The starting design is a nanobody modelled against a largely helical face of bacterial hemerythrin, which it meets with all three CDR loops and part of its framework. The structures are computed, and every effect reported is a prediction about the interface, not a measurement.

Target sequence: MPLMVWNEKLSVGIAQFDEEHKQLVALVNQLFDAVQAGRSKEALGGILDSLVAYTKSHFTHEEEHFARLGYPDRDAHKAEHDALASQVLEVQRKYHAGATATLSMEVMNFLKNWLIKHIQGTDKKYGPFLKEKGVA

Starting nanobody: DVQLVESGGGLVQAGGSLRLSCAASGFTSDITLMYWGRQAPGKGREWVSGIFYEDGEIYYADSVKGRFTISRDNAKNTLYLQMNNLKPEDTALYYCARTREDRVFDAYWGQGTQVTVSS

The two are predicted to dock like this:
Amino acid sequence: MPLMVWNEKLSVGIAQFDEEHKQLVALVNQLFDAVQAGRSKEALGGILDSLVAYTKSHFTHEEEHFARLGYPDRDAHKAEHDALASQVLEVQRKYHAGATATLSMEVMNFLKNWLIKHIQGTDKKYGPFLKEKGVA
Amino acid sequence: DVQLVESGGGLVQAGGSLRLSCAASGFTSDITLMYWGRQAPGKGREWVSGIFYEDGEIYYADSVKGRFTISRDNAKNTLYLQMNNLKPEDTALYYCARTREDRVFDAYWGQGTQVTVSS
Repeated sequence: MPLMVWNEKLSVGIAQFDEEHKQLVALVNQLFDAVQAGRSKEALGGILDSLVAYTKSHFTHEEEHFARLGYPDRDAHKAEHDALASQVLEVQRKYHAGATATLSMEVMNFLKNWLIKHIQGTDKKYGPFLKEKGVA
Repeated sequence: DVQLVESGGGLVQAGGSLRLSCAASGFTSDITLMYWGRQAPGKGREWVSGIFYEDGEIYYADSVKGRFTISRDNAKNTLYLQMNNLKPEDTALYYCARTREDRVFDAYWGQGTQVTVSS
């Protein structure tokens, strides 16, 4: 059973960003599956690095749209992005610095909640605005 | 004060059953994960089973699937682990843990209850 299951409650109504969110879900699930399978520290670290890199790329991509189109909540949205990115970077740093070969259930719970709450709470708000500006 | 108190451990023969309890007190809101872990002698801690609070989904480690059942009683603020068909490799100190949304690297842990499975 995957840790996260994509469903329409996660859709923001913008196809491009829905696909990026699906990729983030897939990366979190890939990491959880690797933890359950007991894969090596290097394998888990590689997936975590991919998650961090994709998160940064995805946040930048959303923020570029917000700036170009004048999204009213863009500053508050970016502040949440910066806070979330800082948290996942800390997970990454502690994982690589630590001696343990796996990730704890606390970290996996954090990543699940972090992604769900951001998408359903904060990202969902930009859908109507971007549609009005012609983004599909 | 936050406290987690495990009970129900003991000595049991292989193939037997035990039911562990974890009574919780002193918690504020924002609990996001409740789980059982275990630590065998000379080994690191491993997770056994958990309940993700946000969606109520239940997960088991592969080594215990089909034999262990996690449940909770919110009225008693208690987490349970029903352990069936016990094996000697299940011998460990079993502890419960809870975490809050803002405590990515920390959990509240109990002192644990010893389970010993004889062959």

Numbering is sequential along each chain and follows no antibody scheme. Binder L33, W47 and F52 surround target M105, while binder Y59 lies against the target's N-terminal loop and F32. Binder T32 and Y35 hydrogen-bond to target N109 and E106, respectively, and binder D55 and E101 form salt bridges with target K112 and K117.

The first mutant, F to Y at position 52, is predicted to bind far worse than the start, which serves as the reference until bettered. This CDR2 phenylalanine rests against target L3, M105 and N109, whereas the mutant cannot be placed reliably. An added hydroxyl may be costly to bury in this partly nonpolar site.

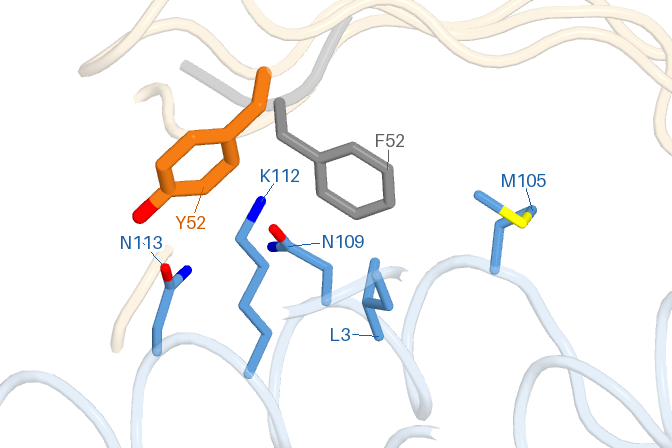
F to Y at position 52, overlaid on the reference pose near target L3, M105 and N109, with the old side chain gray, the new one orange and target residues blue. The close-ups each come from a single predicted structure, whose polar contacts are dashed; a bond that most other predictions lack is treated as absent in the text.

Replacing F with L at position 52 is predicted to impair binding severely. Again no dependable pose emerges. Since leucine is also nonpolar, the site plausibly needs the size and flat shape of a phenyl ring too.

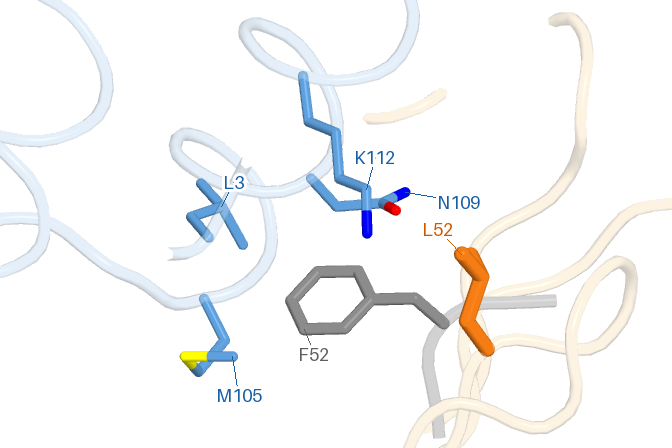
F to L at position 52, overlaid on the reference pose near target L3, M105 and N109.

T to H at position 32 is predicted to be harmful. The CDR1 threonine hydrogen-bonds to target N109, where a bulkier imidazole may fit poorly, although the mutant's placement is uncertain.

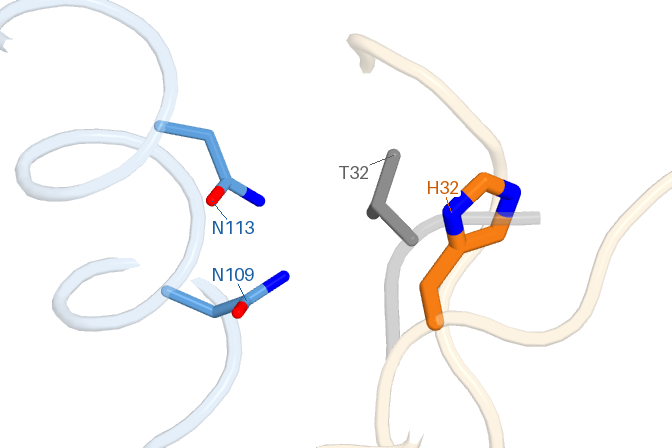
T to H at position 32, beside target N109 and N113.

Together, E to T at position 54 and E to D at position 101 are predicted to impair binding greatly. Binder E54 only grazes target N113, while binder E101 pairs with target K117. Aspartate keeps the charge but may lack the reach; with no reliable pose, neither replacement can be singled out.

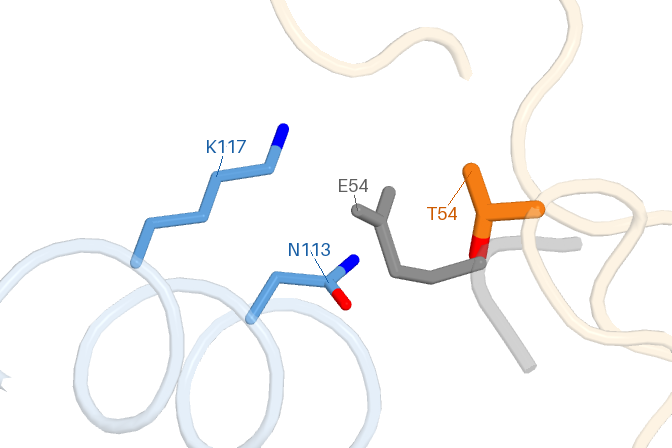
E to T at position 54, overlaid on the reference pose near target N113 and K117.

A mutant with Y to H at position 35 and E to S at position 54 is predicted to bind much worse. Its pose is unresolved. The shorter histidine may not reproduce tyrosine's packing and hydrogen bond with target E106, though the serine could also contribute.

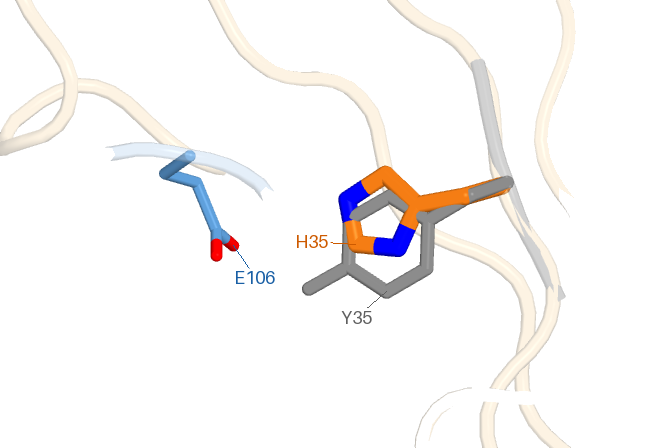
Y to H at position 35, overlaid on the reference pose beside target E106.

Combining T to S at position 32 with F to Y at position 105 is predicted to be very harmful. Serine removes a methyl group beside target N109, and tyrosine adds a hydroxyl to a CDR3 ring lying against target V91 and K94. No trustworthy pose shows which matters.

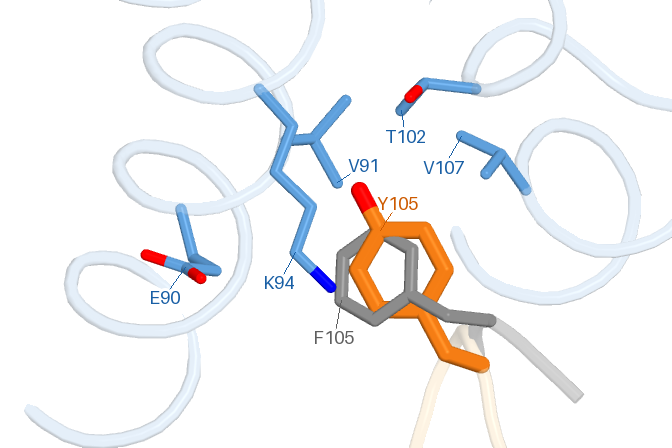
F to Y at position 105, near target V91, K94 and V107.

V to N at position 104 is predicted to impair binding sharply. The CDR3 valine sits against target F110, and a polar amide is probably a poor partner for that ring. The mutant's own contacts are uncertain.

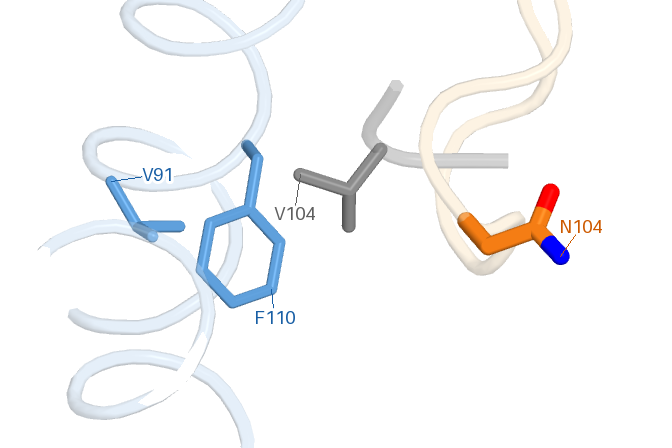
V to N at position 104, overlaid on the reference pose near target V91 and F110.

With F to E at position 105 and A to H at position 107, the nanobody is predicted to bind far worse. No convincing pose results. A charge beside target V91, or a larger side chain where alanine meets target E106, could each be responsible.

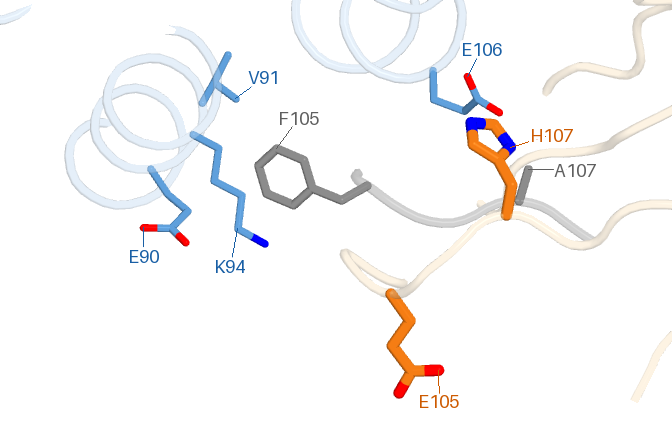
F to E at position 105 and A to H at position 107, overlaid on the reference pose near target V91, K94 and E106.

Pairing T to S at position 32 with V to P at position 104 is predicted to improve binding greatly, and this mutant becomes the reference. Direct contacts do not explain the gain: the serine has no stable partner, and the proline merely brushes target E106. Elsewhere, binder F105 gains target F110, and binder F52 trades target M105 for F32. Proline may stiffen CDR3 favorably, but neither replacement is tested alone.

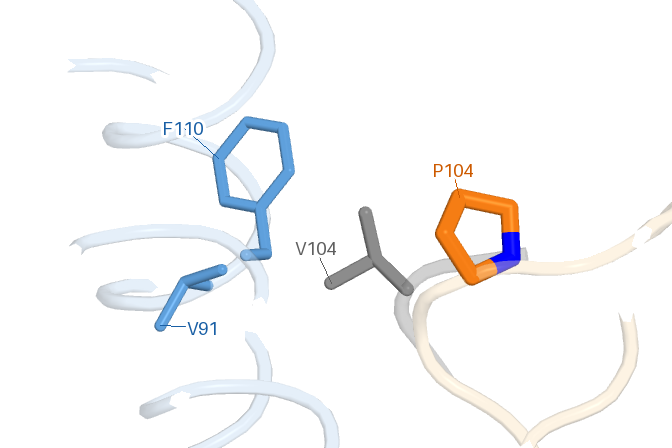
V to P at position 104, near target V91 and F110.

Y to R at position 59 is predicted to be strongly harmful. The CDR2 tyrosine covers target M1, L3 and F32 and hydrogen-bonds to the backbone of target P2. Flexible, charged arginine probably suits this nonpolar patch poorly, and the mutant finds no reliable placement.

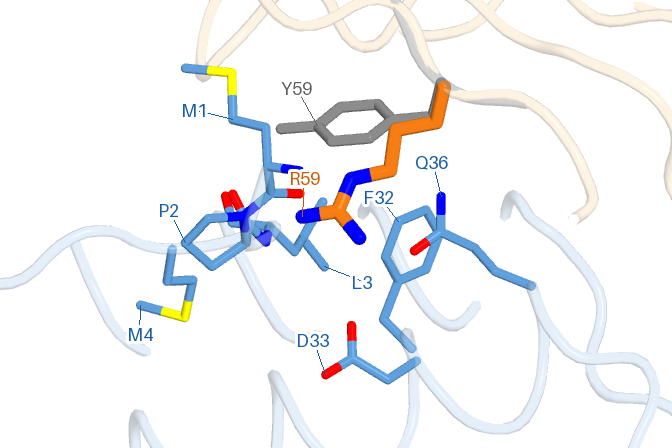
Y to R at position 59, overlaid on the reference pose near target M1, P2, L3 and F32.

The mutant carrying D to E at position 55 is predicted to bind much worse. The salt bridge to target K112 disappears although the charge is retained, and binder F52 exchanges target F32 for K112. The pairing seems to depend on side-chain length.

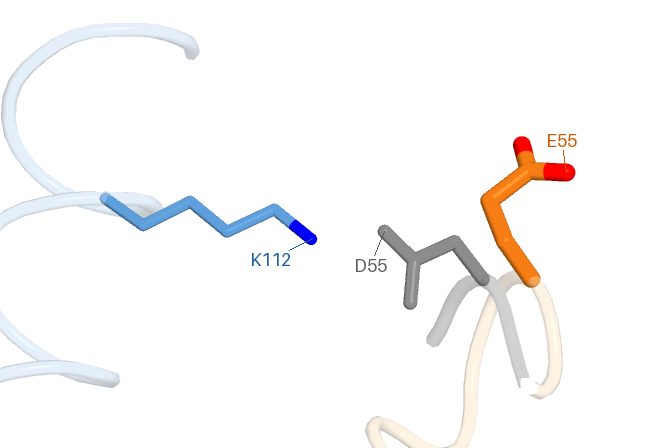
D to E at position 55, beside target K112.

E to Y at position 54 with F to Y at position 105 is predicted to impair binding substantially. Binder Y54 reaches target I116 and K117, but binder Y105 loses target V107 and F110, keeping only V91. The nanobody shifts, and its D62 leaves target Q36. Either replacement could drive this rearrangement.

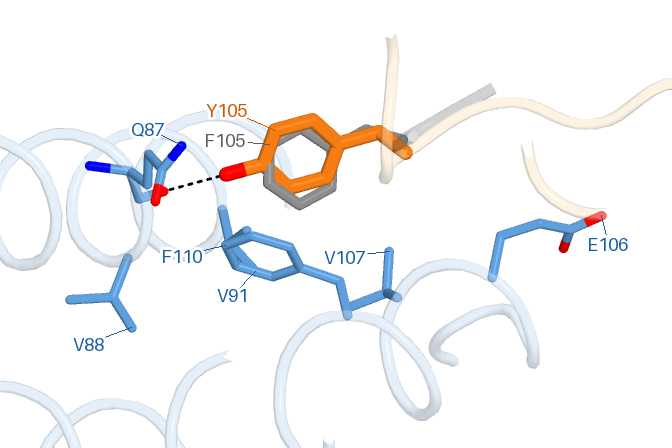
F to Y at position 105, near target V91, V107 and F110.

F to L at position 105 is predicted to be helpful and joins the reference. Leucine keeps target V107 and F110 while giving up V91. Binder L33 gains target E106 as binder T99 and A107 cease packing there, and binder F52 returns from target F32 to M105. A smaller nonpolar side chain may let the loops settle better.

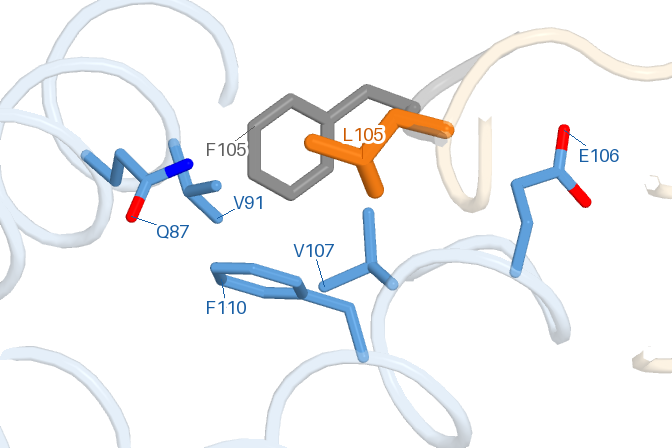
F to L at position 105, near target V91, V107 and F110.

Y to T at position 35 plus T to S at position 99 is predicted to be very harmful. The contacts offer little explanation: binder T35 still touches target M105 and hydrogen-bonds to target E106, while binder S99 and Y59 add packing against target E106 and M105, respectively.

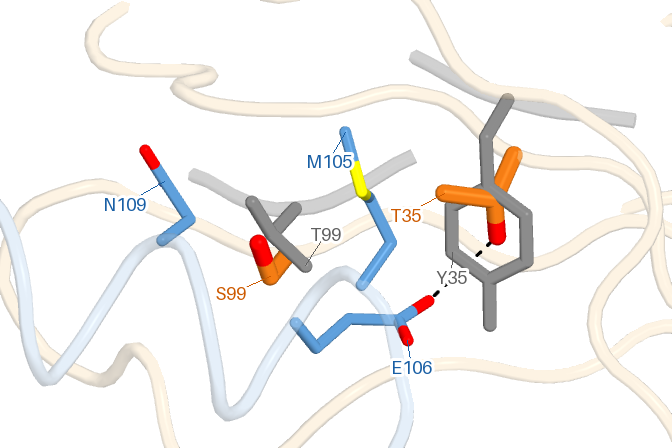
Y to T at position 35 and T to S at position 99, near target M105, E106 and N109.

E to G at position 57 is predicted to improve binding and is carried into the reference. The CDR2 glutamate scarcely reaches target M1, and glycine makes no lasting contact, but binder F52 gains target M108. The benefit may be indirect, through backbone freedom or removal of an unpaired charge.

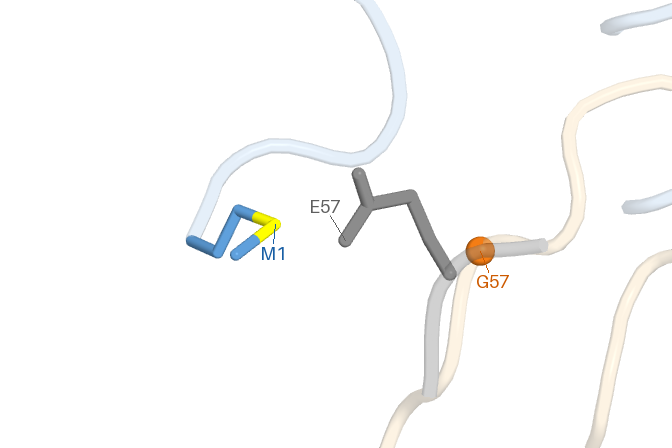
E to G at position 57, beside target M1.

With D to A at position 55, the nanobody is predicted to bind far worse. Alanine cannot form the salt bridge to target K112. Among other rearrangements, binder S32 loses a backbone hydrogen bond to target N109, and binder F52 loses target M108. Alongside the glutamate mutant, this suggests that both charge and length matter.

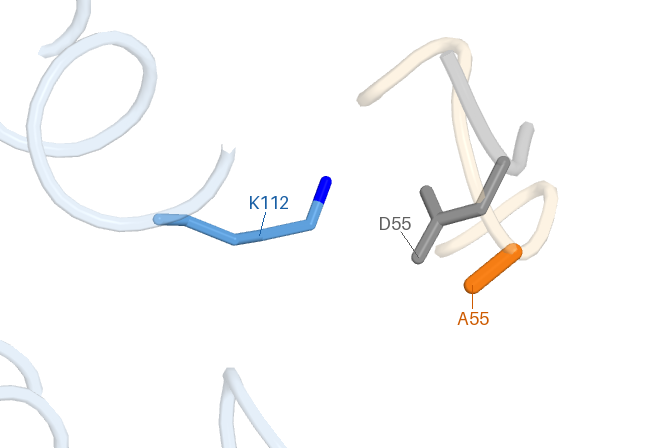
D to A at position 55, beside target K112.

E to R at position 54 and Y to V at position 59 are jointly predicted to impair binding severely. In the reference, binder E54 pairs with target K117, and binder Y59 engages target L3, F32 and K112. The mutant moves elsewhere, with arginine on target E19 and valine on target S57, T60 and H61. Charge reversal and loss of the ring may both disfavor the original site.

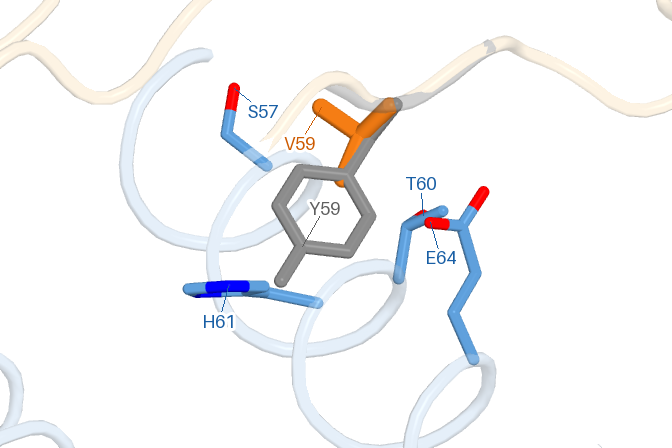
Y to V at position 59, with the reference binder overlaid on the new pose near target S57, T60 and H61.

The combination of F to S at position 52 and Y to L at position 59 is predicted to be highly harmful. It removes two rings that together cover target L3, F32, M105 and M108, and leaves no credible pose. Lost packing is a likely cause, though the two contributions cannot be separated.

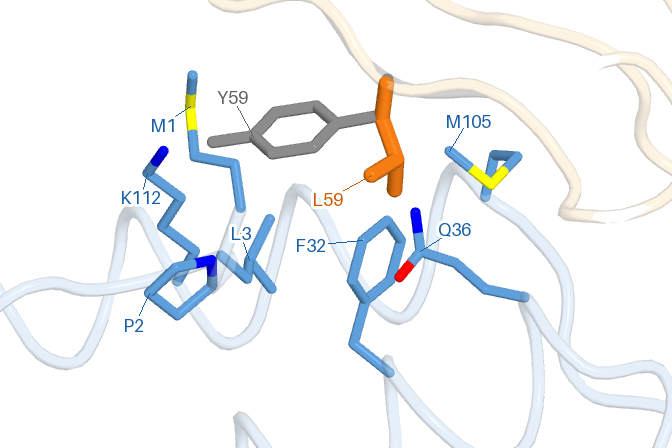
Y to L at position 59, overlaid on the reference pose near target L3, F32 and K112.

The best design overall carries T to S at position 32, E to G at position 57, V to P at position 104 and F to L at position 105. It is predicted to bind far better than the start, with a confidently modelled interface.

Final nanobody: DVQLVESGGGLVQAGGSLRLSCAASGFTSDISLMYWGRQAPGKGREWVSGIFYEDGGIYYADSVKGRFTISRDNAKNTLYLQMNNLKPEDTALYYCARTREDRPLDAYWGQGTQVTVSS

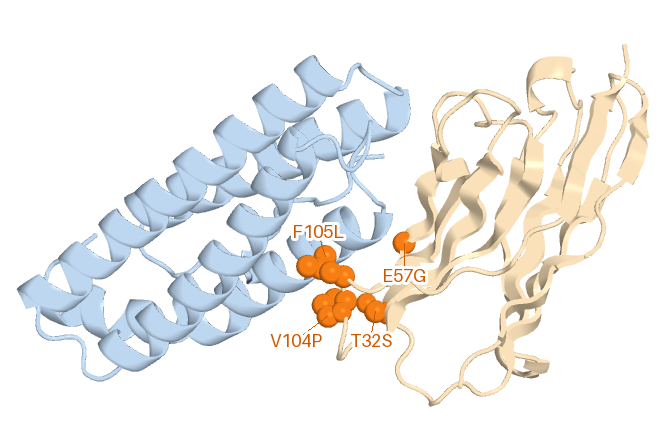
The final complex, with the target pale blue, the binder pale orange and side chains that differ from the start as orange spheres.

Against this target, the predictions favor an aromatic core: binder F52 on target L3, M105 and M108, and binder Y59 on target L3 and F32, supported by binder L33, Y35 and W47 around target M105. Binder S32 and Y35 supply hydroxyls for target N109 and E106, while framework Y60 and D62 hold target Q36 through their backbones. Target K112 and K117 are met by acidic residues, specifically aspartate at binder position 55 and, in the final model, glutamate at 54. Compact nonpolar P104 and L105 in the binder suit the patch around target F110, and glycine is preferred to glutamate at binder position 57.

The predictions disfavor tyrosine or leucine at binder position 52, histidine at 32, arginine at 59, asparagine at 104, and lengthening or neutralizing D55. Replacements at binder positions 35, 54, 99, 101 and 107, and polar ones at 105, fare poorly but appear only in pairs, so their individual costs remain uncertain.